# Building a helical binder for the NudJ phosphatase

The target is phosphatase NudJ from *Oceanisphaera*, a member of the Nudix hydrolase family; the stretch used here may be one domain of it. The binder is a 72-residue minibinder made of three helices.

Target sequence: MSHPFAVTLAVIVRANDRFLMVEEWQQGRVMFNQPAGHLEPGETLLDGARRELLEETGLTLPLEQAVAIYQYEAPDNGKHFVRFTFCAEVPAPLATHPQDPDGDIIRCHWLTLAEIEALGDQLRSPLIMASFRDYLAGQRFPLSALKAY

Starting design: SFREALRELREIRRAVLDGGGDPELDEKIDEVKERAKEARREAKHGELDEEESRAAMEAFRARIEELRALAQ

Computed backbone of the complex, before any changes:
Amino acid sequence: MSHPFAVTLAVIVRANDRFLMVEEWQQGRVMFNQPAGHLEPGETLLDGARRELLEETGLTLPLEQAVAIYQYEAPDNGKHFVRFTFCAEVPAPLATHPQDPDGDIIRCHWLTLAEIEALGDQLRSPLIMASFRDYLAGQRFPLSALKAY
Amino acid sequence: SFREALRELREIRRAVLDGGGDPELDEKIDEVKERAKEARREAKHGELDEEESRAAMEAFRARIEELRALAQ
């Protein structure tokens, strides 16, 4: 009857005309995502986003803006995602060092939007391009909307 | 630690991908990875004693060295 919801945190990191992407091994193939992962028990949404960024890329950045909250039901398994997307900007591409606990992240890349779009079905989710479009359109909401008790 | 084993498997995976791919090695890497994740979960939940954990780590180290050699 009910399916579990998956709450995920994702981060858009921009350096000039490039965006931080993670190359990962998933379901027997190479796929690409923004730095992202599931919310864990005992952490806030923002803390989860910071943790995933650190684990998957090695970066610690001030995440001071949020882009949007996305709802997406995966067509094949009925899994219902609620994805909170944050953003940060840095002056130039930074060195990365994946240290994710499961070892799924192969490496990170700094890609232009055109390069990301060209990945096609290697992108983990339609939310990736949707969130980039919203980010580039200036969509933001205040972090004060995210309250933890 | 099991986290170190999983990181070593990533290095092997990266080498295989950089070498143009190897589906048979990818399957073997996936098998060892899933076993290591399960052992980590069992250890976290107190389902493995210290000797069992040590034996599991020795087996993983041996398997990882075998995979590393095959990936070269």

The structures here are computed models, and the effects on binding are forecasts that could be wrong.

The starting design lays its first two helices on the target. The surface they meet has two characters. One part is a loop rich in acid, with the target's Asp100, Asp102 and Asp104 close together near Pro98 and Pro101. The other is a strand region where the target's Trp25, Val30 and Ile106 offer a greasy face, with the positively charged Arg107 beside it.

On the binder's helix 1, Leu6 touches Asp102, Arg10 reaches Pro98 and Asp100, Arg13 lies against Trp25 and Ile106, Arg14 bonds to the backbone of Ile106, Leu17 covers Val30 and Ile106, and Asp18 pairs with Arg107. On helix 2, Asp26 and Asp30 meet Trp25, while Lys33, Lys37 and Arg40 face the acidic loop. Helix 3 has no steady contact in the positions examined below.

Each design below changes the best design so far by one or more mutations.

## Glutamate 50 to proline

This mutation on helix 3 is predicted to be neutral, so the starting design remains the best so far. Neither Glu50 nor Pro50 has a steady contact with the target, which probably explains why so little changes.

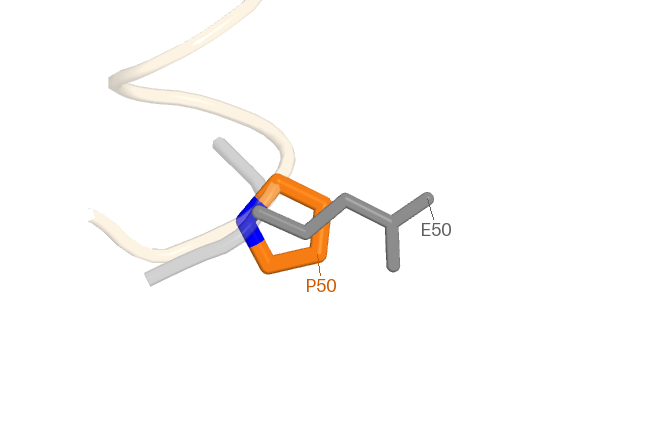
Glutamate 50 to proline, with the old side chain in gray and the new one in orange; no target residue (blue) is close enough to be drawn. Throughout, dashed lines are the polar contacts of just the one model drawn; the discussion ignores those that don't recur across predictions.

## Lysine 33 to glutamine

This mutation on helix 2 is predicted to be beneficial, and it is carried forward in the new best design so far. Lys33 forms a salt bridge with the target's Asp104. Gln33 instead hydrogen-bonds to Asp104 and to the backbone of Asp102. Nearby, the binder's Lys37 gains a salt bridge with Asp104, and Arg40 trades a backbone bond at Pro101 for packing against it. Probably the polar, uncharged glutamine shares the loop well with its basic neighbors.

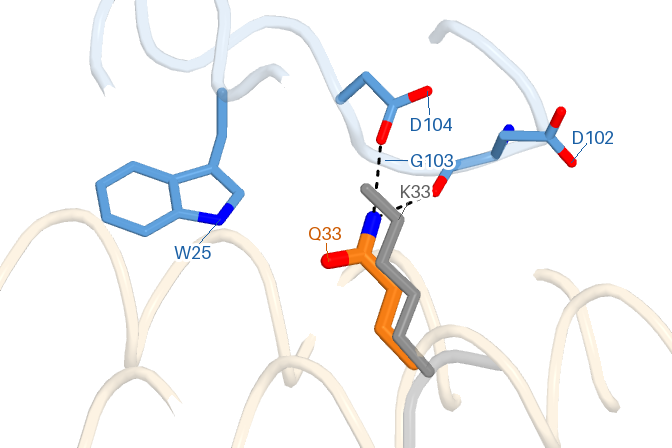
Lysine 33 to glutamine, near the target's Trp25, Asp102, Gly103 and Asp104.

## Glutamine 33 to tyrosine

This mutation comes out far behind in the prediction, and glutamine stays. Gln33 holds the loop through its two hydrogen bonds, to Asp104 and the backbone of Asp102. The model cannot place the tyrosine design reliably, so its contacts are unknown. A likely problem is size: tyrosine is a much bulkier side chain to fit at this spot.

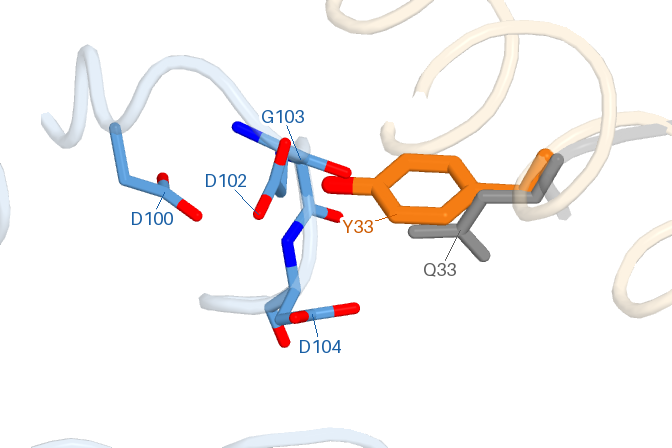
Glutamine 33 to tyrosine, laid onto the earlier design's pose, near the target's Asp100, Asp102, Gly103 and Asp104.

## Arginine 10 to alanine, leucine 17 to lysine, arginine 40 to tyrosine

Together these three mutations are predicted to be strongly deleterious, and none is kept. In the best design so far, Arg10 and Arg40 form salt bridges with the target's Asp100 and Asp102, while Leu17 covers Trp25, Val30 and Ile106. The changes remove two positive charges facing acid and put one on a greasy patch, a plausible cause, though their shares cannot be separated. No dependable pose shows what the new side chains do.

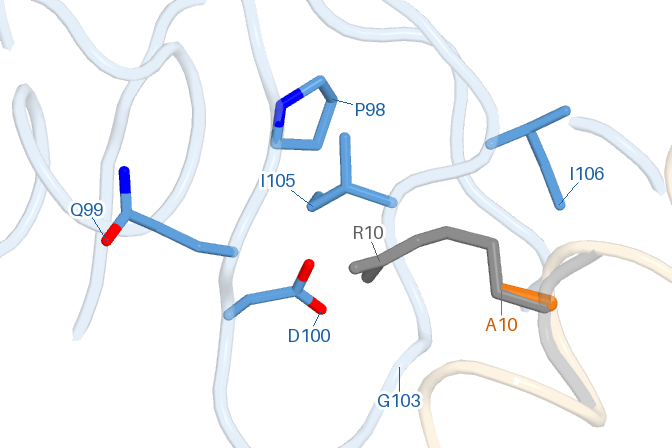
Arginine 10 to alanine, laid onto the earlier design's pose, near the target's Pro98, Asp100, Gly103, Ile105 and Ile106.

## Leucine 17 to arginine, aspartate 18 to asparagine, lysine 37 to tyrosine

This trio is far inferior by the score, so the best design so far stands. Leu17 sits on the greasy patch, Asp18 pairs with the target's Arg107, and Lys37 pairs with Asp104 and touches Asp102. The new contacts cannot be read with confidence. The mutations probably disturb both greasy packing and charge pairing, but which matters most is open.

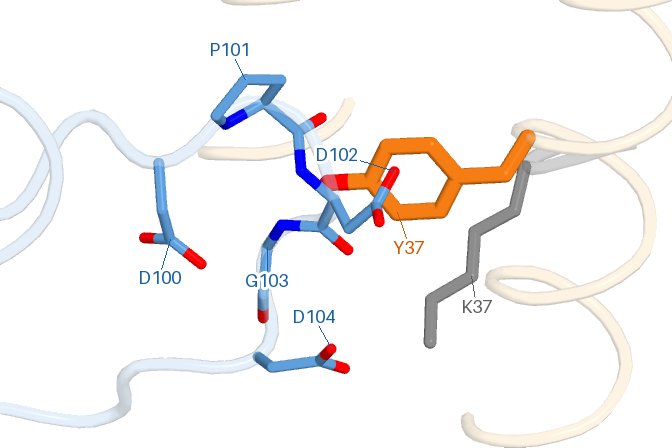
Lysine 37 to tyrosine, laid onto the earlier design's pose, near the target's Asp100, Pro101, Asp102, Gly103 and Asp104.

## Lysine 37 to glutamate

Made alone, this mutation is predicted to be very harmful and is dropped. Lys37, on helix 2, has a salt bridge with the target's Asp104 and packs against Asp102. Glutamate reverses the charge, so attraction to these acids would likely become repulsion. The model offers no trustworthy pose to check that against.

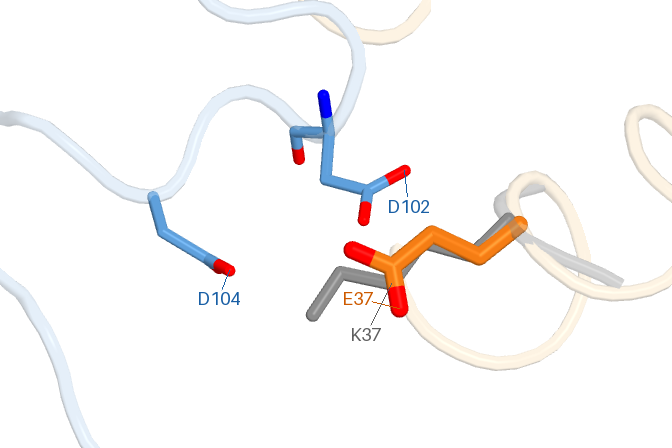
Lysine 37 to glutamate, laid onto the earlier design's pose, near the target's Asp102 and Asp104.

## Alanine 62 to valine

This helix 3 mutation is predicted to be harmless but brings no gain, so the best design so far is unchanged. Neither alanine nor valine has a steady contact with the target. The small increase in greasy bulk apparently makes little difference here.

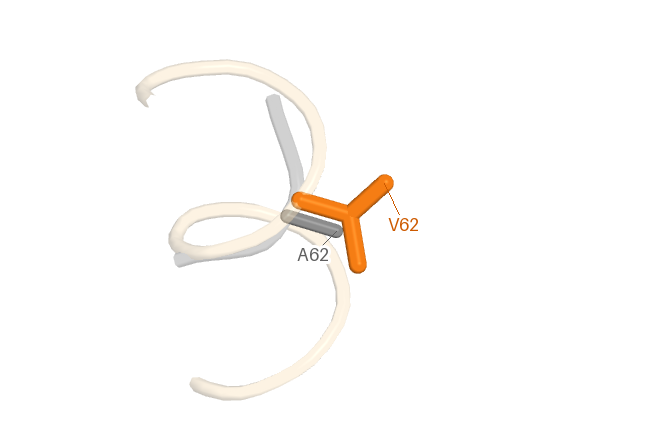
Alanine 62 to valine, with no target residue close enough to be drawn.

## Leucine 6 to isoleucine, arginine 10 to glutamine, aspartate 26 to phenylalanine

The combination comes out far behind in the prediction, and all three mutations are discarded. Much contact survives: Ile6 still touches the target's Asp102, and Phe26 still lies on Trp25. Gln10 bonds to the backbone of Ile105 but gives up Arg10's salt bridge with Asp100 and its hold on Pro98. Elsewhere, Gln33 gains a bond to the backbone of Gly103, and Arg13 loses Ile106. These contacts do not clearly explain so large a drop.

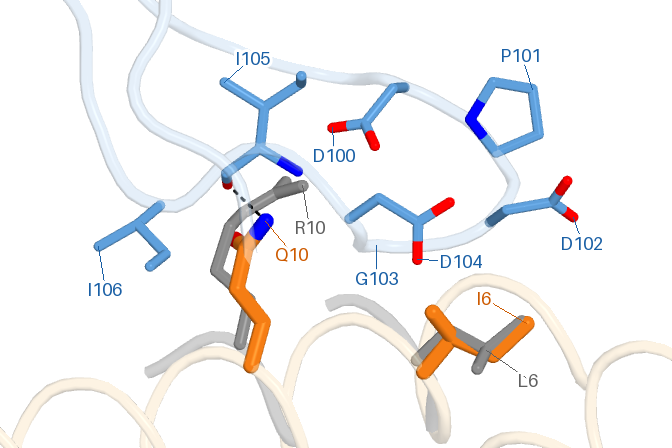
Leucine 6 to isoleucine and arginine 10 to glutamine, near the target's Asp100, Asp102, Gly103, Ile105 and Ile106.

## Aspartate 18 to serine

This single mutation is predicted to be highly deleterious, so aspartate stays. Asp18, on helix 1, forms a salt bridge with the target's Arg107. Ser18 makes only marginal contact with that arginine. Serine carries no charge, so the lost pairing is the likely reason.

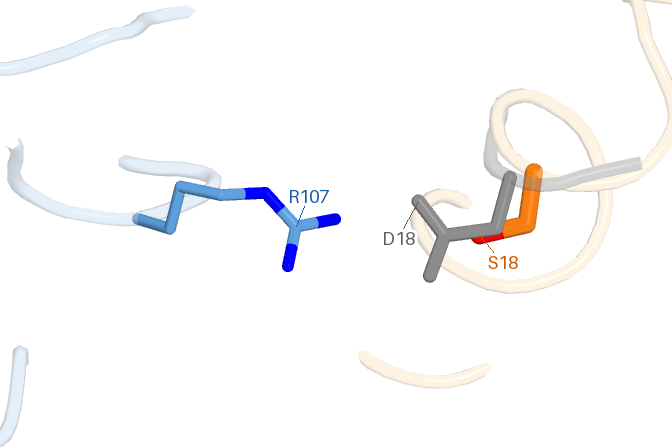
Aspartate 18 to serine, near the target's Arg107.

## Arginine 10 to leucine, arginine 14 to tyrosine, glutamine 33 to histidine

As a set, these mutations are far inferior by the score, and the best design so far keeps its place. The old side chains supply polar contacts: Arg10 with the target's Asp100 and the backbone of Pro98, Arg14 with the backbone of Ile106, and Gln33 with Asp104 and the backbone of Asp102. Losing several of these at once probably hurts, but the new pose is too uncertain to apportion blame.

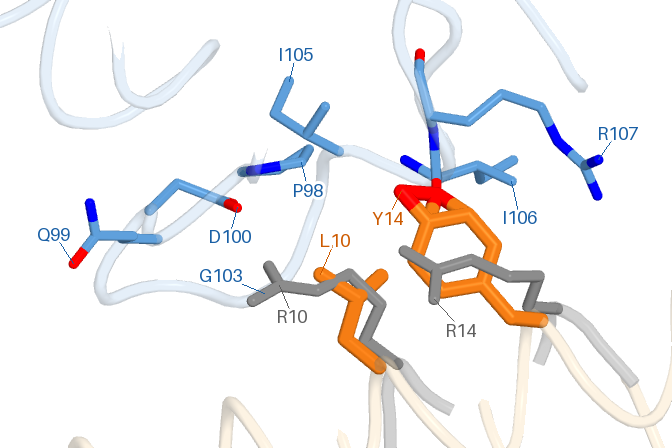
Arginine 10 to leucine and arginine 14 to tyrosine, near the target's Pro98, Asp100, Ile105, Ile106 and Arg107.

## Arginine 3 to lysine, leucine 6 to glutamine, glutamine 33 to glutamate

These three are together predicted to be very harmful and go no further. Arg3 rests on the target's Pro101, Leu6 on Asp102, and Gln33 bonds to Asp104 and the backbone of Asp102. Glu33 would bring negative charge to an already acidic loop, a likely but unproven contributor. The model settles on no clear new arrangement.

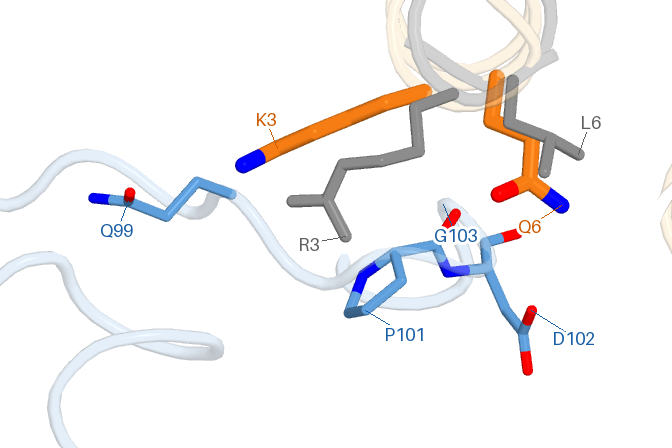
Arginine 3 to lysine and leucine 6 to glutamine, laid onto the earlier design's pose, near the target's Gln99, Pro101, Asp102 and Gly103.

## Arginine 3 to leucine, arginine 10 to glutamate, arginine 13 to glutamine

This group falls far behind in the prediction, leaving the best design so far in place. Arg3 touches the target's Pro101, Arg10 pairs with Asp100, and Arg13 lies on Trp25 and Ile106. Three positive charges vanish and a negative one appears near acid, which probably weakens attraction. The separate effects remain unknown, as do the new contacts.

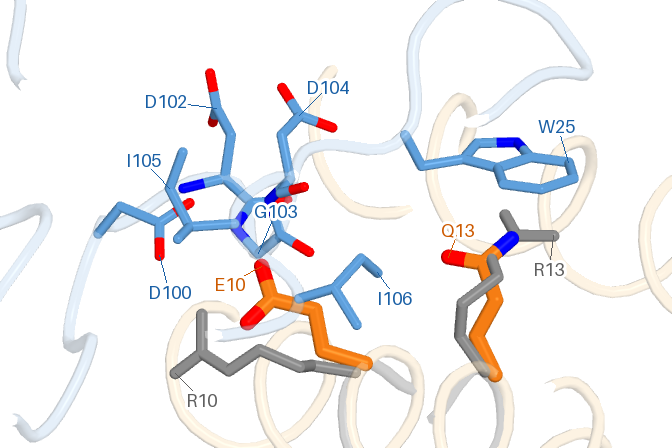
Arginine 10 to glutamate and arginine 13 to glutamine, laid onto the earlier design's pose, near the target's Trp25, Asp100, Asp102, Ile105 and Ile106.

## Arginine 13 to serine, leucine 17 to phenylalanine, aspartate 26 to arginine

The trio is predicted to be strongly deleterious, and nothing from it is retained. All three old side chains touch the target's Trp25; Arg13 also meets Ile106, and Leu17 meets Val30 and Ile106. The mutations shrink one side chain, enlarge another and reverse a charge, so the packing around Trp25 may suffer. No reliable pose tells which change does the damage.

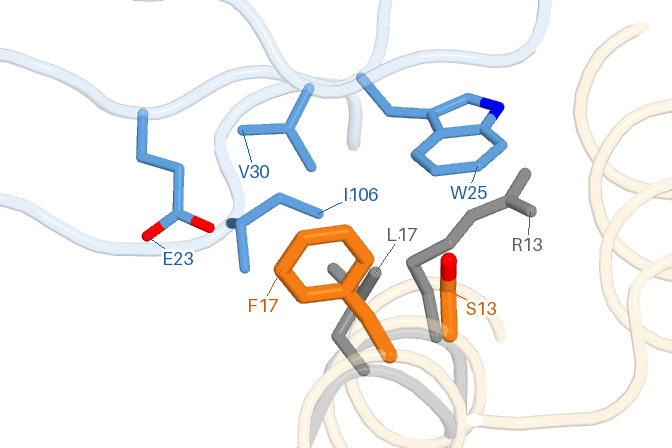
Arginine 13 to serine and leucine 17 to phenylalanine, laid onto the earlier design's pose, near the target's Glu23, Trp25, Val30 and Ile106.

## Glutamine 33 to arginine

By the score, this lone mutation is far inferior, so Gln33 remains. Arg33 forms a salt bridge with the target's Asp104 but loses the bond to the backbone of Asp102, and the binder's Lys37 loses its own salt bridge with Asp104. Arg10 gains contact with Gly103. Seemingly, the added positive charge competes with Lys37 for the same acid.

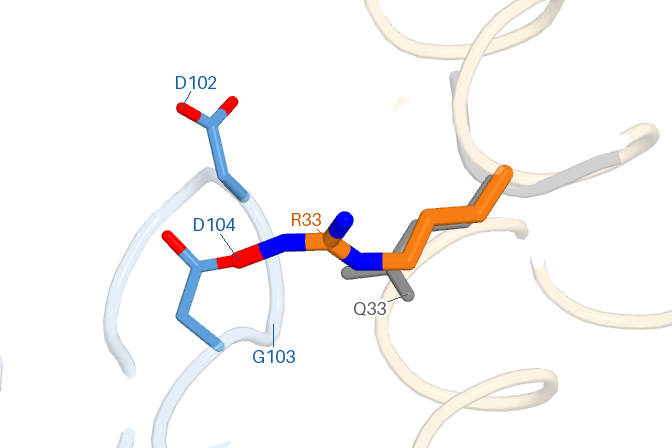
Glutamine 33 to arginine, near the target's Asp102, Gly103 and Asp104.

## Arginine 14 to serine

This mutation is predicted to be harmful, though less severely than most of the losing designs above, and arginine stays. Arg14 bonds to the backbone of the target's Ile106 and packs there, despite sitting close to the like-charged Arg107. Ser14 bonds to Arg107 instead, and the binder's Arg10 moves onto Ile106. The smaller serine probably gives up more packing than the eased repulsion repays.

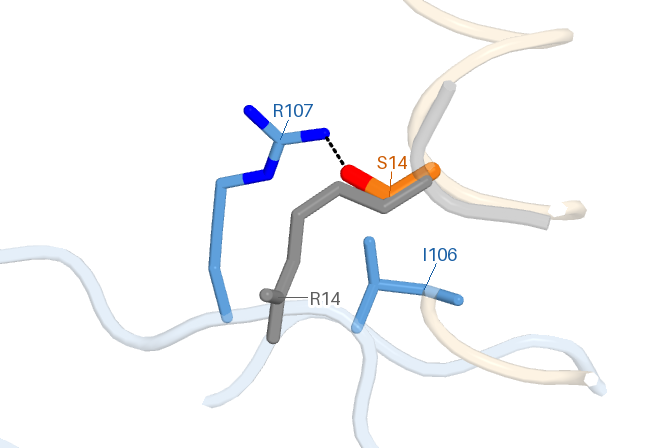
Arginine 14 to serine, near the target's Ile106 and Arg107.

## Arginine 13 to threonine

On its own, this mutation comes out far behind in the prediction and is rejected. Arg13 lies against the target's Trp25 and Ile106. Threonine is much shorter and probably cannot cover both, though its actual placement is unclear.

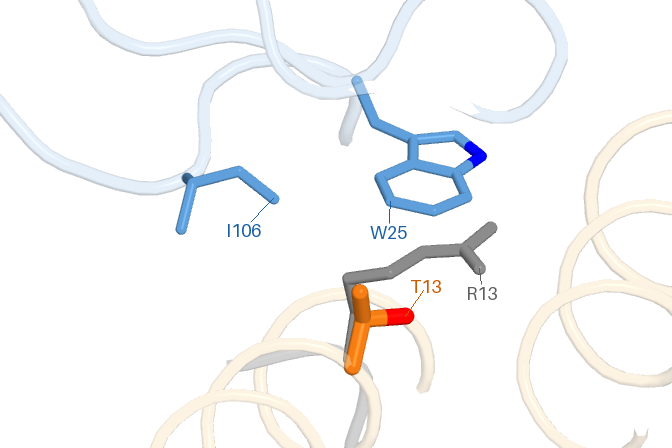
Arginine 13 to threonine, laid onto the earlier design's pose, near the target's Trp25 and Ile106.

## Glutamate 11 to aspartate, glutamate 38 to valine, aspartate 49 to threonine

Taken together, these mutations are predicted to be helpful, and all three join Gln33 in the new best design so far. None of the positions has a steady contact with the target, before or after. What shifts is the binder's Arg10: it leaves Pro98 and Asp100 and packs against Gly103 and Ile106. The contacts do not explain why this is better, nor which mutation matters.

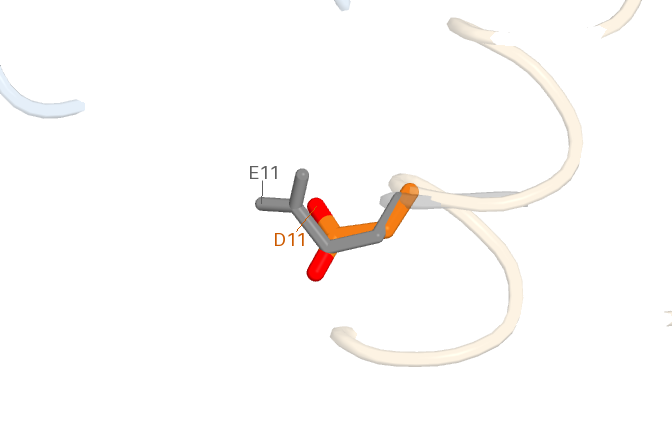
Glutamate 11 to aspartate, with no target residue close enough to be drawn.

## Arginine 3 to lysine, leucine 17 to tyrosine, aspartate 30 to glycine

This combination is far inferior by the score, and the best design so far is kept. Lys3 still touches the target's Pro101 but loses Arg3's bond to the backbone of Gln99. Tyr17 bonds to Glu23 and keeps Val30 but loses Ile106. Gly30, with no side chain to offer, drops Asp30's hydrogen bond and packing at Trp25. Arg10 and Arg13 also lose Ile106, and Gln33 loses the backbone of Asp102. The broad loss of contact probably matters more than any one piece.

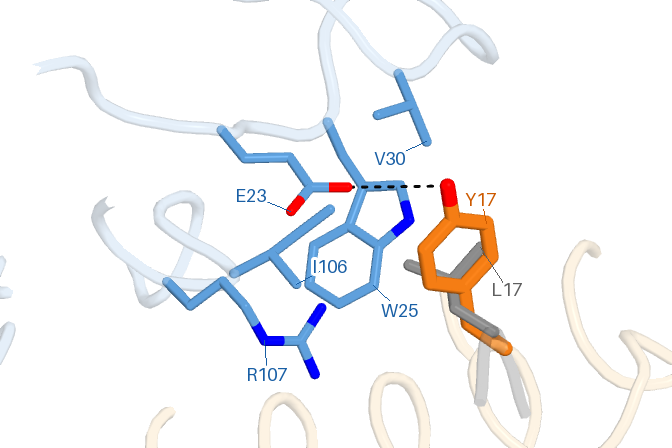
Leucine 17 to tyrosine, near the target's Glu23, Trp25, Val30, Ile106 and Arg107.

## Arginine 13 to isoleucine

Alone, this mutation is predicted to be severely deleterious, so Arg13 stays. Its packing on the target's Trp25 and Ile106 might seem to invite a greasy replacement, but isoleucine is shorter than arginine and probably covers less. The new pose is not dependable.

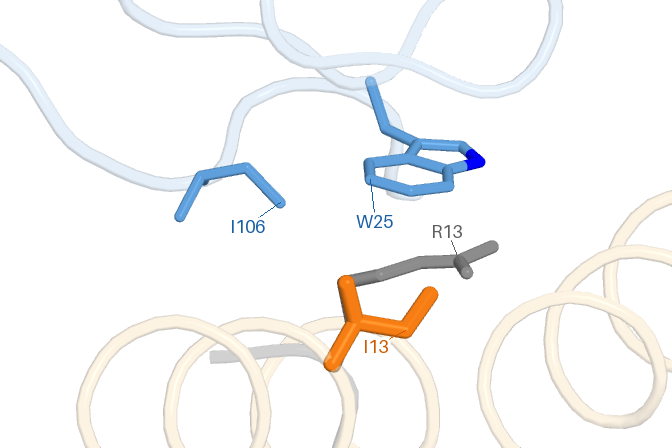
Arginine 13 to isoleucine, laid onto the earlier design's pose, near the target's Trp25 and Ile106.

## The best design overall

The overall best carries four mutations: lysine 33 to glutamine, glutamate 11 to aspartate, glutamate 38 to valine and aspartate 49 to threonine. It is predicted to be far superior to the starting design. In its modelled interface, Arg10 also bonds to the backbone of the target's Ile105.

Final design: SFREALRELRDIRRAVLDGGGDPELDEKIDEVQERAKVARREAKHGELTEEESRAAMEAFRARIEELRALAQ

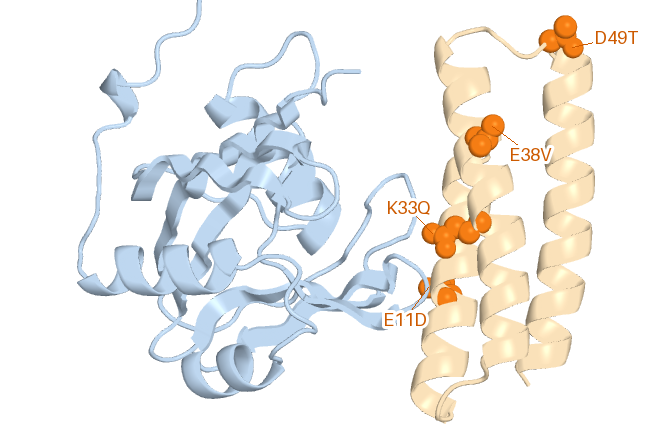
The whole final complex, with the target in pale blue, the binder in pale orange, and the side chains that differ from the start as orange spheres.

## What this target wants from a binder

Against the target's acidic loop, the predictions favor positive charge at binder position 37 and a polar, uncharged glutamine at 33. Glutamate at 37 does badly alone, as do tyrosine and arginine at 33, so more positive charge is not always better. Arginine at 3, 10 and 40 also fits this region, but its replacements were tried only in groups, so the evidence is weaker.

Around the target's Trp25 and Ile106, the predictions favor a long arginine at 13; threonine and isoleucine both fail there alone. Arginine at 14 is favored over serine, by a smaller margin. Leucine at 17 suits the greasy patch, and aspartates at 26 and 30 suit Trp25, though these too were tested only in combinations, as was leucine at 6 beside Asp102. Beside the target's Arg107, position 18 calls for a negative charge, since serine alone costs a great deal.

Away from the contacts, positions 50 and 62 tolerate the changes tried, and mutations at 11, 38 and 49 together bring a predicted gain that the contacts leave unexplained. The predictions favor keeping the contacting side chains of helices 1 and 2 largely intact, avoiding negative charge near the acidic loop, and looking beyond the interface for further improvement.